# Designing a nanobody against uridine kinase

How does a binder grip a surface made mostly of charged side chains? This site on an Actinomycetes uridine kinase is a helix running into a loop, with acids and arginines mixed around a lone leucine. Water suits those charges well, so a binder that covers them must offer something in return.

The target sequence: MSAPVQRRFSDISHLRQVIDARRLERGRPIVVGVSGYGGSGKSTLARDVVEGRSAMIRMRGDDFLDPSRSHRRSSDWDGVDRCRLVSEVLAPFREERESTFHRYDWSRRELGEPESVPAGEVLVVDLIGLFHPESLPALDLTIWMDVPLEAARERGMRRDEELGRDHSRLWEEVWVPNEVDFDRNHAPRDSAEILYSA

The starting nanobody: QVQLQESGGGSVQAGGSLTLSCAASGYTSRIYAMGWFRQAPGKENEGVAAIFYRSGSTTYADSVKGRFTISRDNAKDTVYLRMNSLKPEDTAIYYCASSVRRRGSTGADLYWGQGTQVTVSS

In silico complex, binder last:
């Protein structure tokens, strides 16, 4: 499918209006994908979009890290198990089927017990590396956090410092190089219908 | 196919109230959502309010939030738009719309009423 016509937004009201229009067009539960560079504010936008809206739920794409591939160099961001996300959550949600998923347990570095996907009419998923052929067909609306890589990196590293985490080697040796390769290989920003910048 | 019949339009003074109704008939079992759109002279069609049947959730345009209320009579396949504190800017033709699922879950079709005029004079 050709690249979508891109629209620029800077406020939540417009996003919610577009989401509601897409709900009418599809006549079923829809999946809204939020992507961007690490540190770009994906999780904040996802939380803000669903806040106060009982028909909307948010799921963290980071719950779908692969236990064996996460935190490693990859030209394709394969440390995120996009196929598990699609098969356990996104496809069943769009098909109105009940499903369970296995959350990545960071403290145990393994998949956890089955959990039920919450019921809803809109699922907002925020994930680095989301705009990939493995996951794009499962998205009904695509939002890119339009923050340049360097600015996103600086914000993400500051957040890690505030949380008492030293991820400087991961940022320098893994995450930023992964983003550069992913941009070159997939041009994920071009897959977005909406460019968001607060 | 679904047919939509609006009623309740008319003229009121600013600050007044009106209630629009929209009755759906035909194959209504596949209705996913119903709502109201409006078109003022020289302006684009604007979504006003919608109610989604599965969850009961409602949405409103920012310009009407707090003044308009959409509700549904589950027994009669009818939705209502209660419009309070009307302003001249609310003057428009109001259209009822219904989002109706296609078989095979490949999307929905929108069905439209004929429209009803609402005029708010100062």
């Amino acid at each position: 499918m050709s690249a979508p016509v891109q629209r620029r937004f800077s406020d939540i009201s417009h996003l919610r209006q577009v989401i509601d229009a897409r709900r009418l067009e599809r006549g079923r539960p829809i999946v809204v994908g939020v992507s961007g560079y690490g540190g770009s504010g994906k999780s904040t936008l996802a939380r803000d979009v669903v806040e106060g809206r009982s028909a909307m739920i948010r799921m963290r794409g980071d719950d779908f890290l692969d236990p064996s591939r996460s935190h490693r160099r990859s030209s394709d961001w394969d440390g995120v198990d996009r196929c598990r996300l699609v098969s356990e959550v996104l496809a069943p949600f769009r098909e109105e089927r009940e499903s369970t998923f296995h959350r990545y347990d960071w403290s145990r570095r393994e998949l956890g017990e089955p959990e039920s996907v919450p019921a809803g009419e809109v699922l907002v998923v925020d994930l680095i590396g989301l705009f990939h052929p493995e996951s794009l067909p499962a998205l009904d609306l695509t939002i890119w956090m339009d923050v340049p890589l360097e600015a996103a990196r600086e914000r993400g590293m500051r957040r890690d410092e505030e949380l008492g985490r030293d991820h400087s080697r991961l940022w320098e040796e893994v995450w930023v190089p992964n983003e550069v390769d992913f941009d070159r290989n997939h041009a994920p920003r071009d897959s977005a219908e909406i460019l968001y910048s607060a | 196919q679904v047919q939509l019949q609006e009623s309740g339009g008319g003229s009121v003074q600013a600050g007044g109230s009106l209630t629009l109704s929209c009755a759906a008939s035909g194959y209504t079992s596949r209705i996913y959502a119903m709502g109201w759109f409006r078109q003022a002279p020289g302006k684009e069609n604007e979504g006003v309010a919608a109610i989604f049947y599965r969850s009961g959730s409602t949405t409103y345009a920012d310009s009407v939030k707090g003044r308009f209320t959409i509700s549904r009579d589950n027994a009669k396949d009818t939705v209502y738009l209660r419009m309070n504190s009307l302003k001249p800017e609310d003057t428009a033709i109001y259209y009822c719309a219904s989002s109706v699922r296609r078989r095979g879950s490949t999307g929905a079709d929108l069905y439209w009423g004929q429209g009803t005029q609402v005029t708010v004079s100062s």

Every structure and outcome here is computed, not measured in the lab. At the start, binder residues F37, F52 and S99 surround target L24, binder Y32 lies against the target loop at G27 and R28, and binder R54 and R101 pair with target acids. Each step mutates the parent, meaning the best binder so far.

Step 1. S57W replaces a CDR2 serine that only grazes target R23 and A55. The mutation is expected to lower affinity sharply and is dropped. No reliable pose emerges, so there are no new contacts to inspect; the large indole may simply not fit.

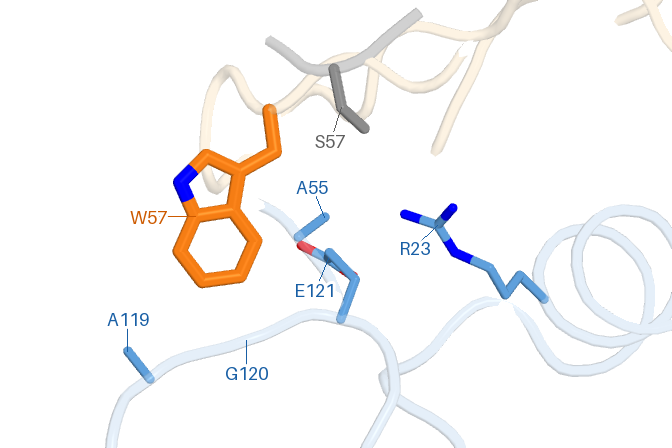
S57W near target R23, A55 and E121, with the old side chain gray, the new one orange and target residues blue. Dashes in these pictures mark polar contacts in a single prediction; some don't hold up in repeat predictions, and the text doesn't count them.

Step 2. R101H and G107N both alter CDR3. R101 forms a salt bridge with target E96 and a hydrogen bond to the G27 backbone, while G107 brushes target E25 and R26. The pair presumably makes the binder inferior to the parent. H101 keeps only faint contact and N107 has no steady partner. Losing the charge pair is a plausible cost, though the two effects cannot be separated.

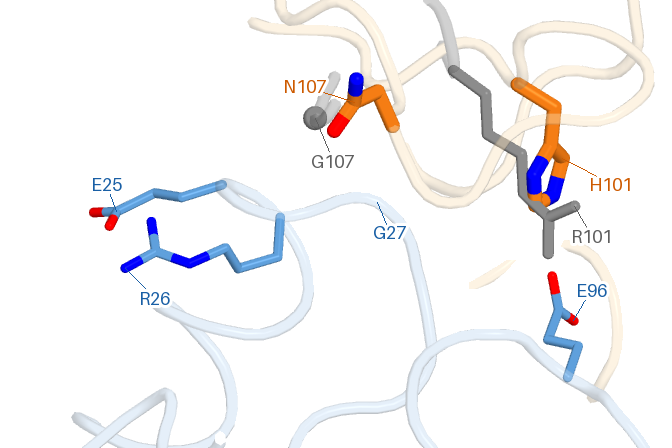
R101H and G107N with target E25, R26, G27 and E96.

Step 3. Y32H comes with A108R. In CDR1, Y32 rests on target G27 and R28 and hydrogen-bonds to E121 and the R28 backbone; in CDR3, A108 shares a backbone hydrogen bond with target E25. The variant's affinity is estimated to be far below the parent's. The binder cannot be placed with confidence, and either mutation could be responsible.

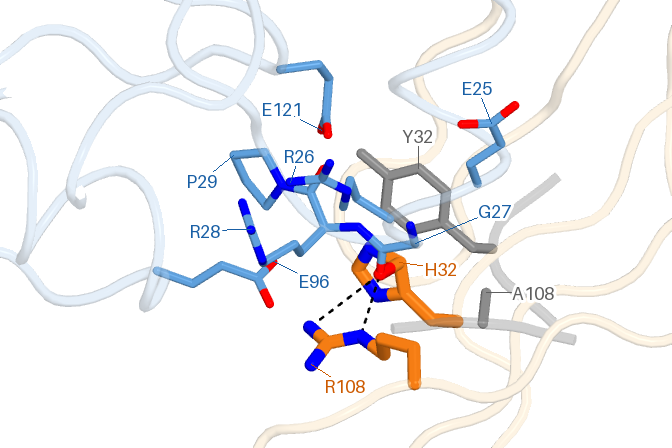
Y32H and A108R with target E25 through P29, E96 and E121.

Step 4. S57R puts a long, positive side chain where serine skims target R23 and A55. Affinity is expected to fall steeply, so the parent stays. No dependable pose is found, but both bulk and repulsion from target R23 are reasonable suspects.

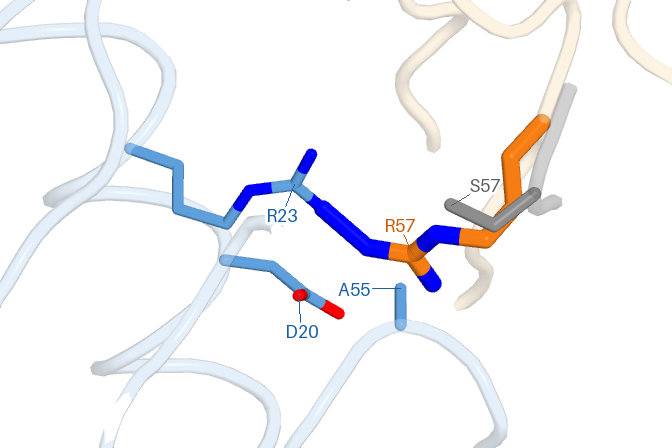
S57R with target D20, R23 and A55.

Step 5. Y32I swaps the tyrosine contacting target G27, R28 and E121 for a branched hydrocarbon. In predicted binding, this leaves the nanobody inferior to the parent. I32 touches only target G27, and the pose shifts: contacts form elsewhere, but binder R101 loses its bonds to target G27 and E96. The tyrosine seems to help set how the whole nanobody sits.

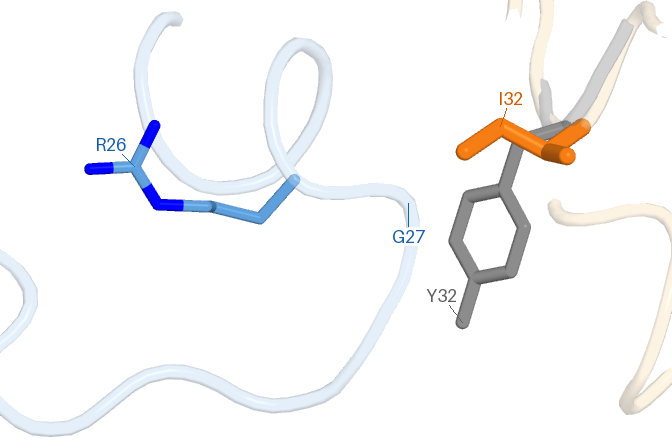
Y32I with target R26 and G27, the old binder overlaid on the new pose.

Step 6. A108G removes a methyl group from the CDR3 residue whose backbone bonds to target E25. Affinity is estimated to be higher, and this variant becomes the parent. G108 bonds to the backbone of target R26 instead, and binder L110 settles against target L24 as binder F52 leaves it. Glycine's flexibility probably lets CDR3 fit the end of the helix more comfortably.

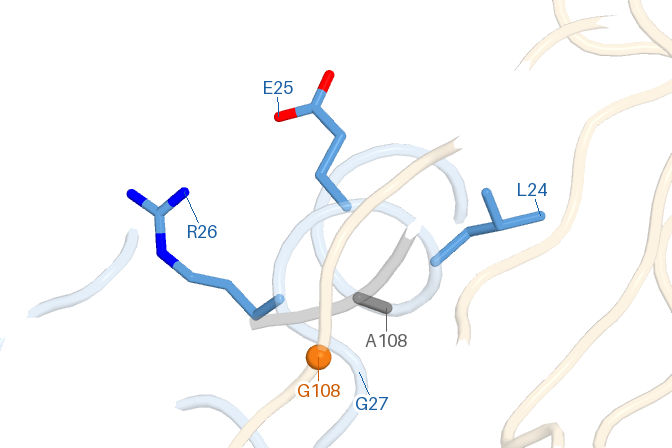
A108G with target L24 through G27.

Step 7. F52H and R54N change CDR2, where F52 leans on target R23 and R54 forms salt bridges with target E96 and E121. Together they are expected to lower affinity and are discarded. H52 adds a hydrogen bond to target R23, while N54 makes only a hydrogen bond to target E121. These bonds apparently do not repay the loss of the greasy ring, the charge, or both.

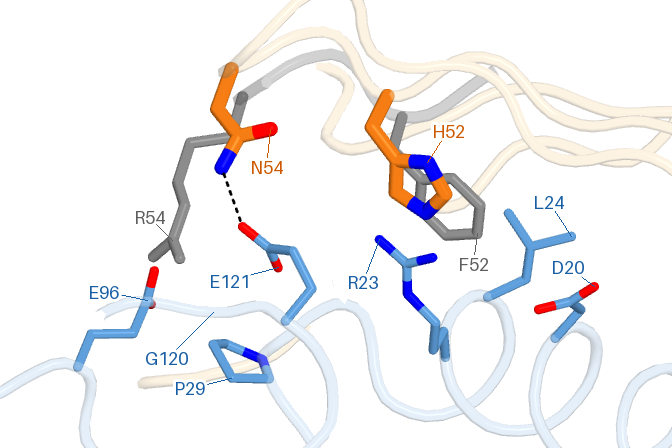
F52H and R54N with target R23, L24, E96 and E121.

Step 8. A33G trims a CDR1 alanine that makes only glancing contact with target L24. In predicted binding, the result is far superior to the parent, which it replaces. G33 is just as marginal a contact, but binder F52 regains its packing against target L24. Removing the methyl may let neighbors settle around the leucine, though the contacts hardly explain so large a gain.

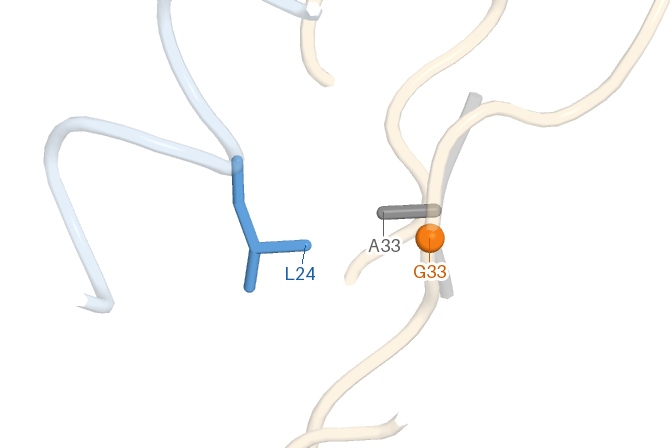
A33G with target L24.

Step 9. Y32H and F52L replace two aromatics: Y32 contacts target G27, R28 and E121, and F52 covers target R23 and L24. Estimated affinity is much lower than the parent's. The pose moves, H32 merely brushes target L24 and E25, L52 finds no lasting contact, and binder G108 loses its backbone bond. One or both original rings likely hold the binder in register.

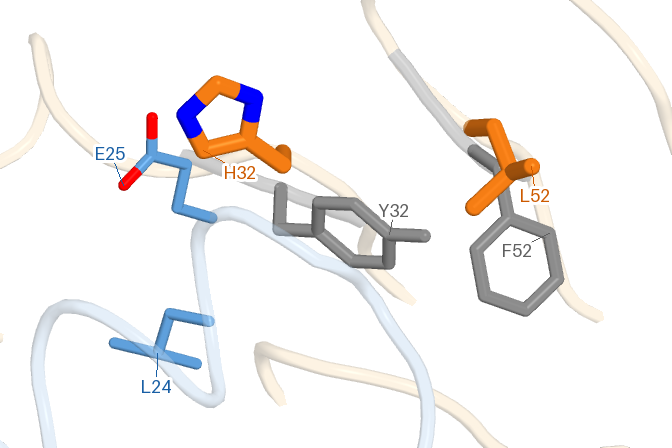
Y32H and F52L with target L24 and E25, the old binder overlaid on the new pose.

Step 10. G108E adds an acidic side chain to the glycine bonded to the target R26 backbone. It is expected to reduce affinity greatly, so glycine stays. E108 makes no steady contact with the target. Glutamate may be too large or restrictive for this close approach, and target E25 could repel it.

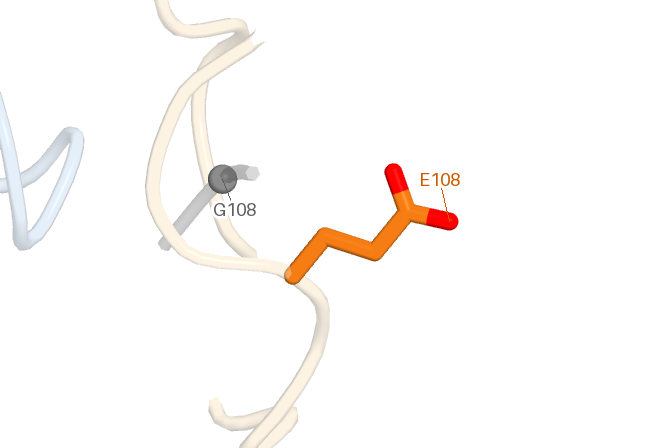
G108E, with the old binder overlaid on the new pose.

Step 11. Y32V puts a small hydrophobe where tyrosine lies on target G27 and R28 and bonds to E121. This presumably makes the binder far inferior to the parent. V32 reaches only target G27, and a new hydrogen bond from binder S57 to target R23 does not compensate. Like isoleucine, valine seems to lack the reach and flat face to span the loop.

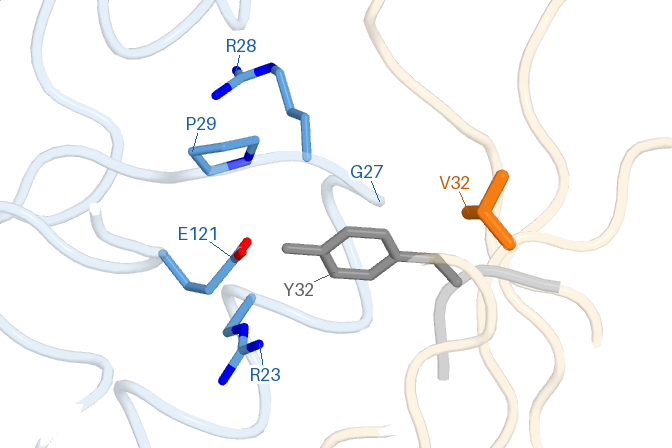
Y32V with target R23, G27, R28, P29 and E121.

Step 12. Y32S and R54S shorten both that tyrosine on the target loop and the arginine paired with target E96. The variant's affinity is estimated to be lower than the parent's. S32 retains only target G27, S54 scarcely reaches target E96, and binder G108 loses its backbone bond. Binder F52 and S57 pick up target E121, which may soften the loss.

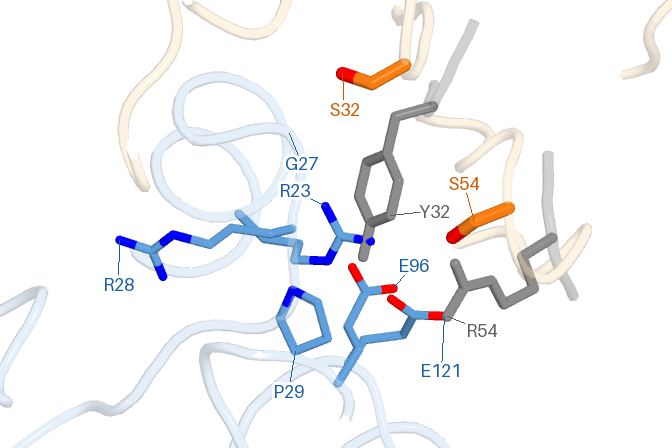
Y32S and R54S with target G27, R28, E96 and E121.

Step 13. L110T replaces a CDR3 leucine nestled against target L24 and E25 with a smaller, polar residue. A large drop in affinity is expected, and leucine is kept. T110 hydrogen-bonds to the backbone of both target residues but no longer packs against L24. Such bonds must compete with water, so they are probably worth less here than leucine meeting leucine.

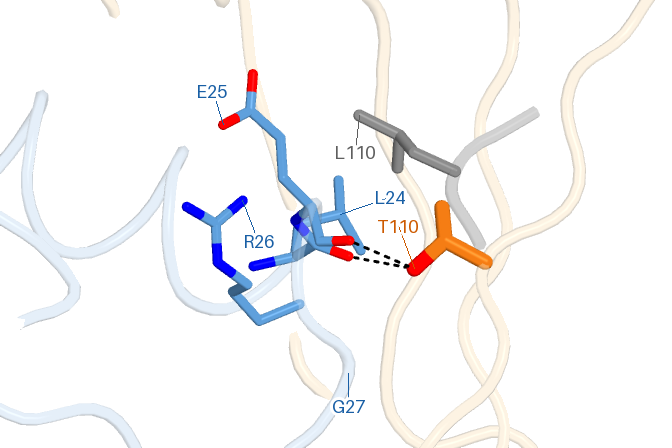
L110T with target L24 through G27.

Step 14. S29Y and S57D change a CDR1 serine with no steady target contact and the CDR2 serine that grazes target R23. The variant is predicted to bind more tightly than the parent, and both mutations are carried forward. D57 forms salt bridges with target R23 and R53 and touches A55, although binder Y32 loses its bond to target E121. Y29 has no steady partner, so aspartate is the likelier contributor, but neither mutation is tested alone.

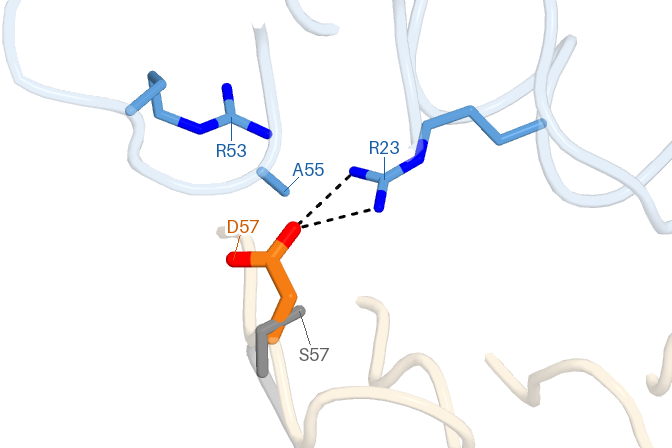
S57D with target R23, R53 and A55.

Step 15. D57E lengthens the acid that bridges target R23 and R53 and rests on A55. Affinity is estimated to be close to the parent's, and aspartate stays. E57 keeps both salt bridges while giving up the packing, suggesting that charge matters more here than exact length.

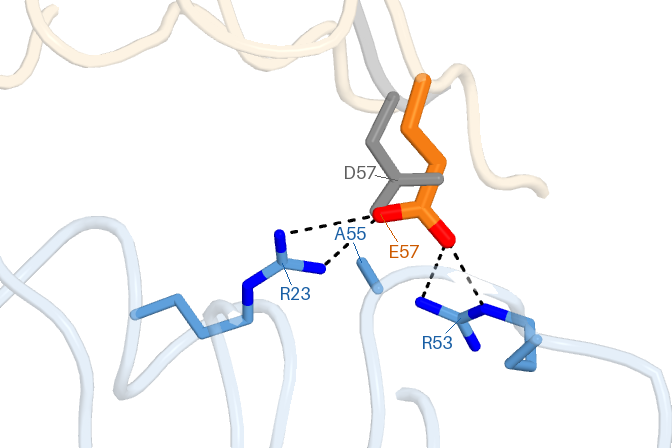
D57E with target R23, R53 and A55.

Step 16. S99Y enlarges a CDR3 serine that touches target L24 and hydrogen-bonds to its backbone. The mutation is expected to weaken binding and is not kept. Y99 spreads across target L24 through G27 and bonds to the R26 backbone, while binder G108 loses its own bond there. The ring appears to win its contacts by displacing better ones.

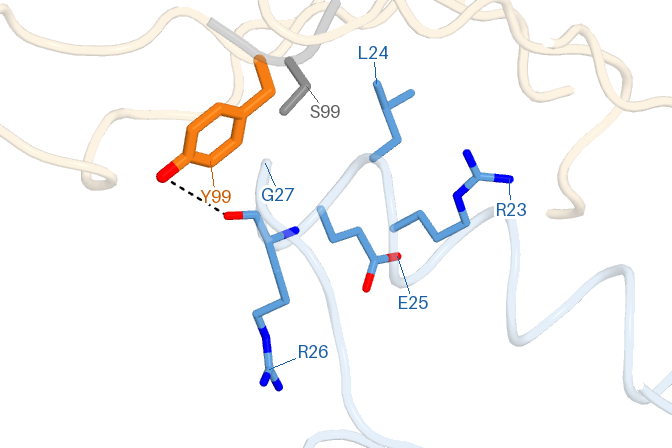
S99Y with target R23 through G27.

Step 17. R54Y exchanges the CDR2 arginine paired with target E96 for a neutral aromatic. This leaves predicted binding on par with the parent, which is retained. Y54 only skims target E121, so the salt bridge looks dispensable in this design, perhaps because binder R101 also pairs with target E96.

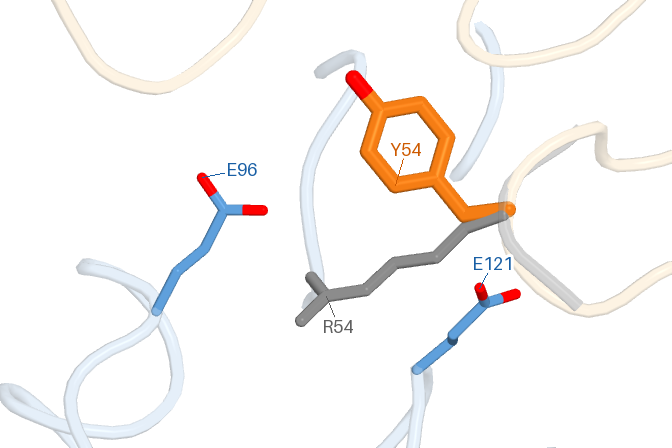
R54Y with target E96 and E121.

Step 18. G33V and R101D enlarge the glycine bordering target L24 and reverse a charge paired with target E96. Estimated affinity is lower than the parent's. V33 lightly touches target L24 and G27, D101 sits near the like-charged target E96, and binder framework residues F37 and D62 lose contact with target A21 and S13, respectively. Repulsion, crowding or both could be responsible.

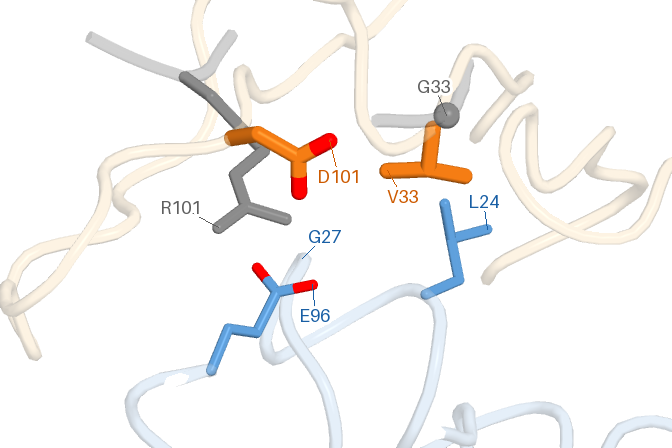
G33V and R101D with target L24, G27 and E96, the old binder overlaid on the new pose.

The best design is the one from step 14, carrying S29Y, A33G, S57D and A108G. It is predicted to bind far better than the starting nanobody, with a confidently modelled interface.

Its sequence: QVQLQESGGGSVQAGGSLTLSCAASGYTYRIYGMGWFRQAPGKENEGVAAIFYRSGDTTYADSVKGRFTISRDNAKDTVYLRMNSLKPEDTAIYYCASSVRRRGSTGGDLYWGQGTQVTVSS

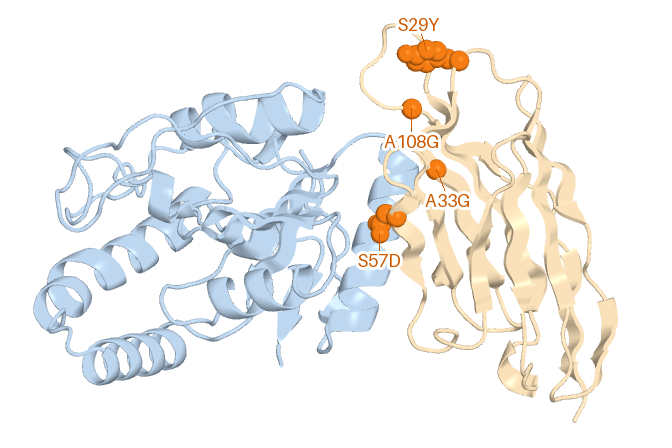
The final complex, with the target pale blue, the binder pale orange and side chains that differ from the start as orange spheres.

What does this target want from a binder? The predictions favor hydrophobic cover for target L24, supplied by binder F37, F52 and L110, and a tyrosine at binder position 32 lying across target G27 and R28. They also favor small residues nearby: glycine at 33, serine at 99, and glycine at 108, where the two backbones meet.

Around that core, the predictions favor an acid of either length at binder position 57, facing target R23 and R53. Arginine at 101, opposite target E96, seems worth keeping, though it is only changed alongside other mutations, while position 54 tolerates tyrosine. The choices to avoid are tryptophan or arginine at 57, smaller replacements at 32, bulk at 99 or 108, and trading the leucine packing at 110 for extra hydrogen bonds.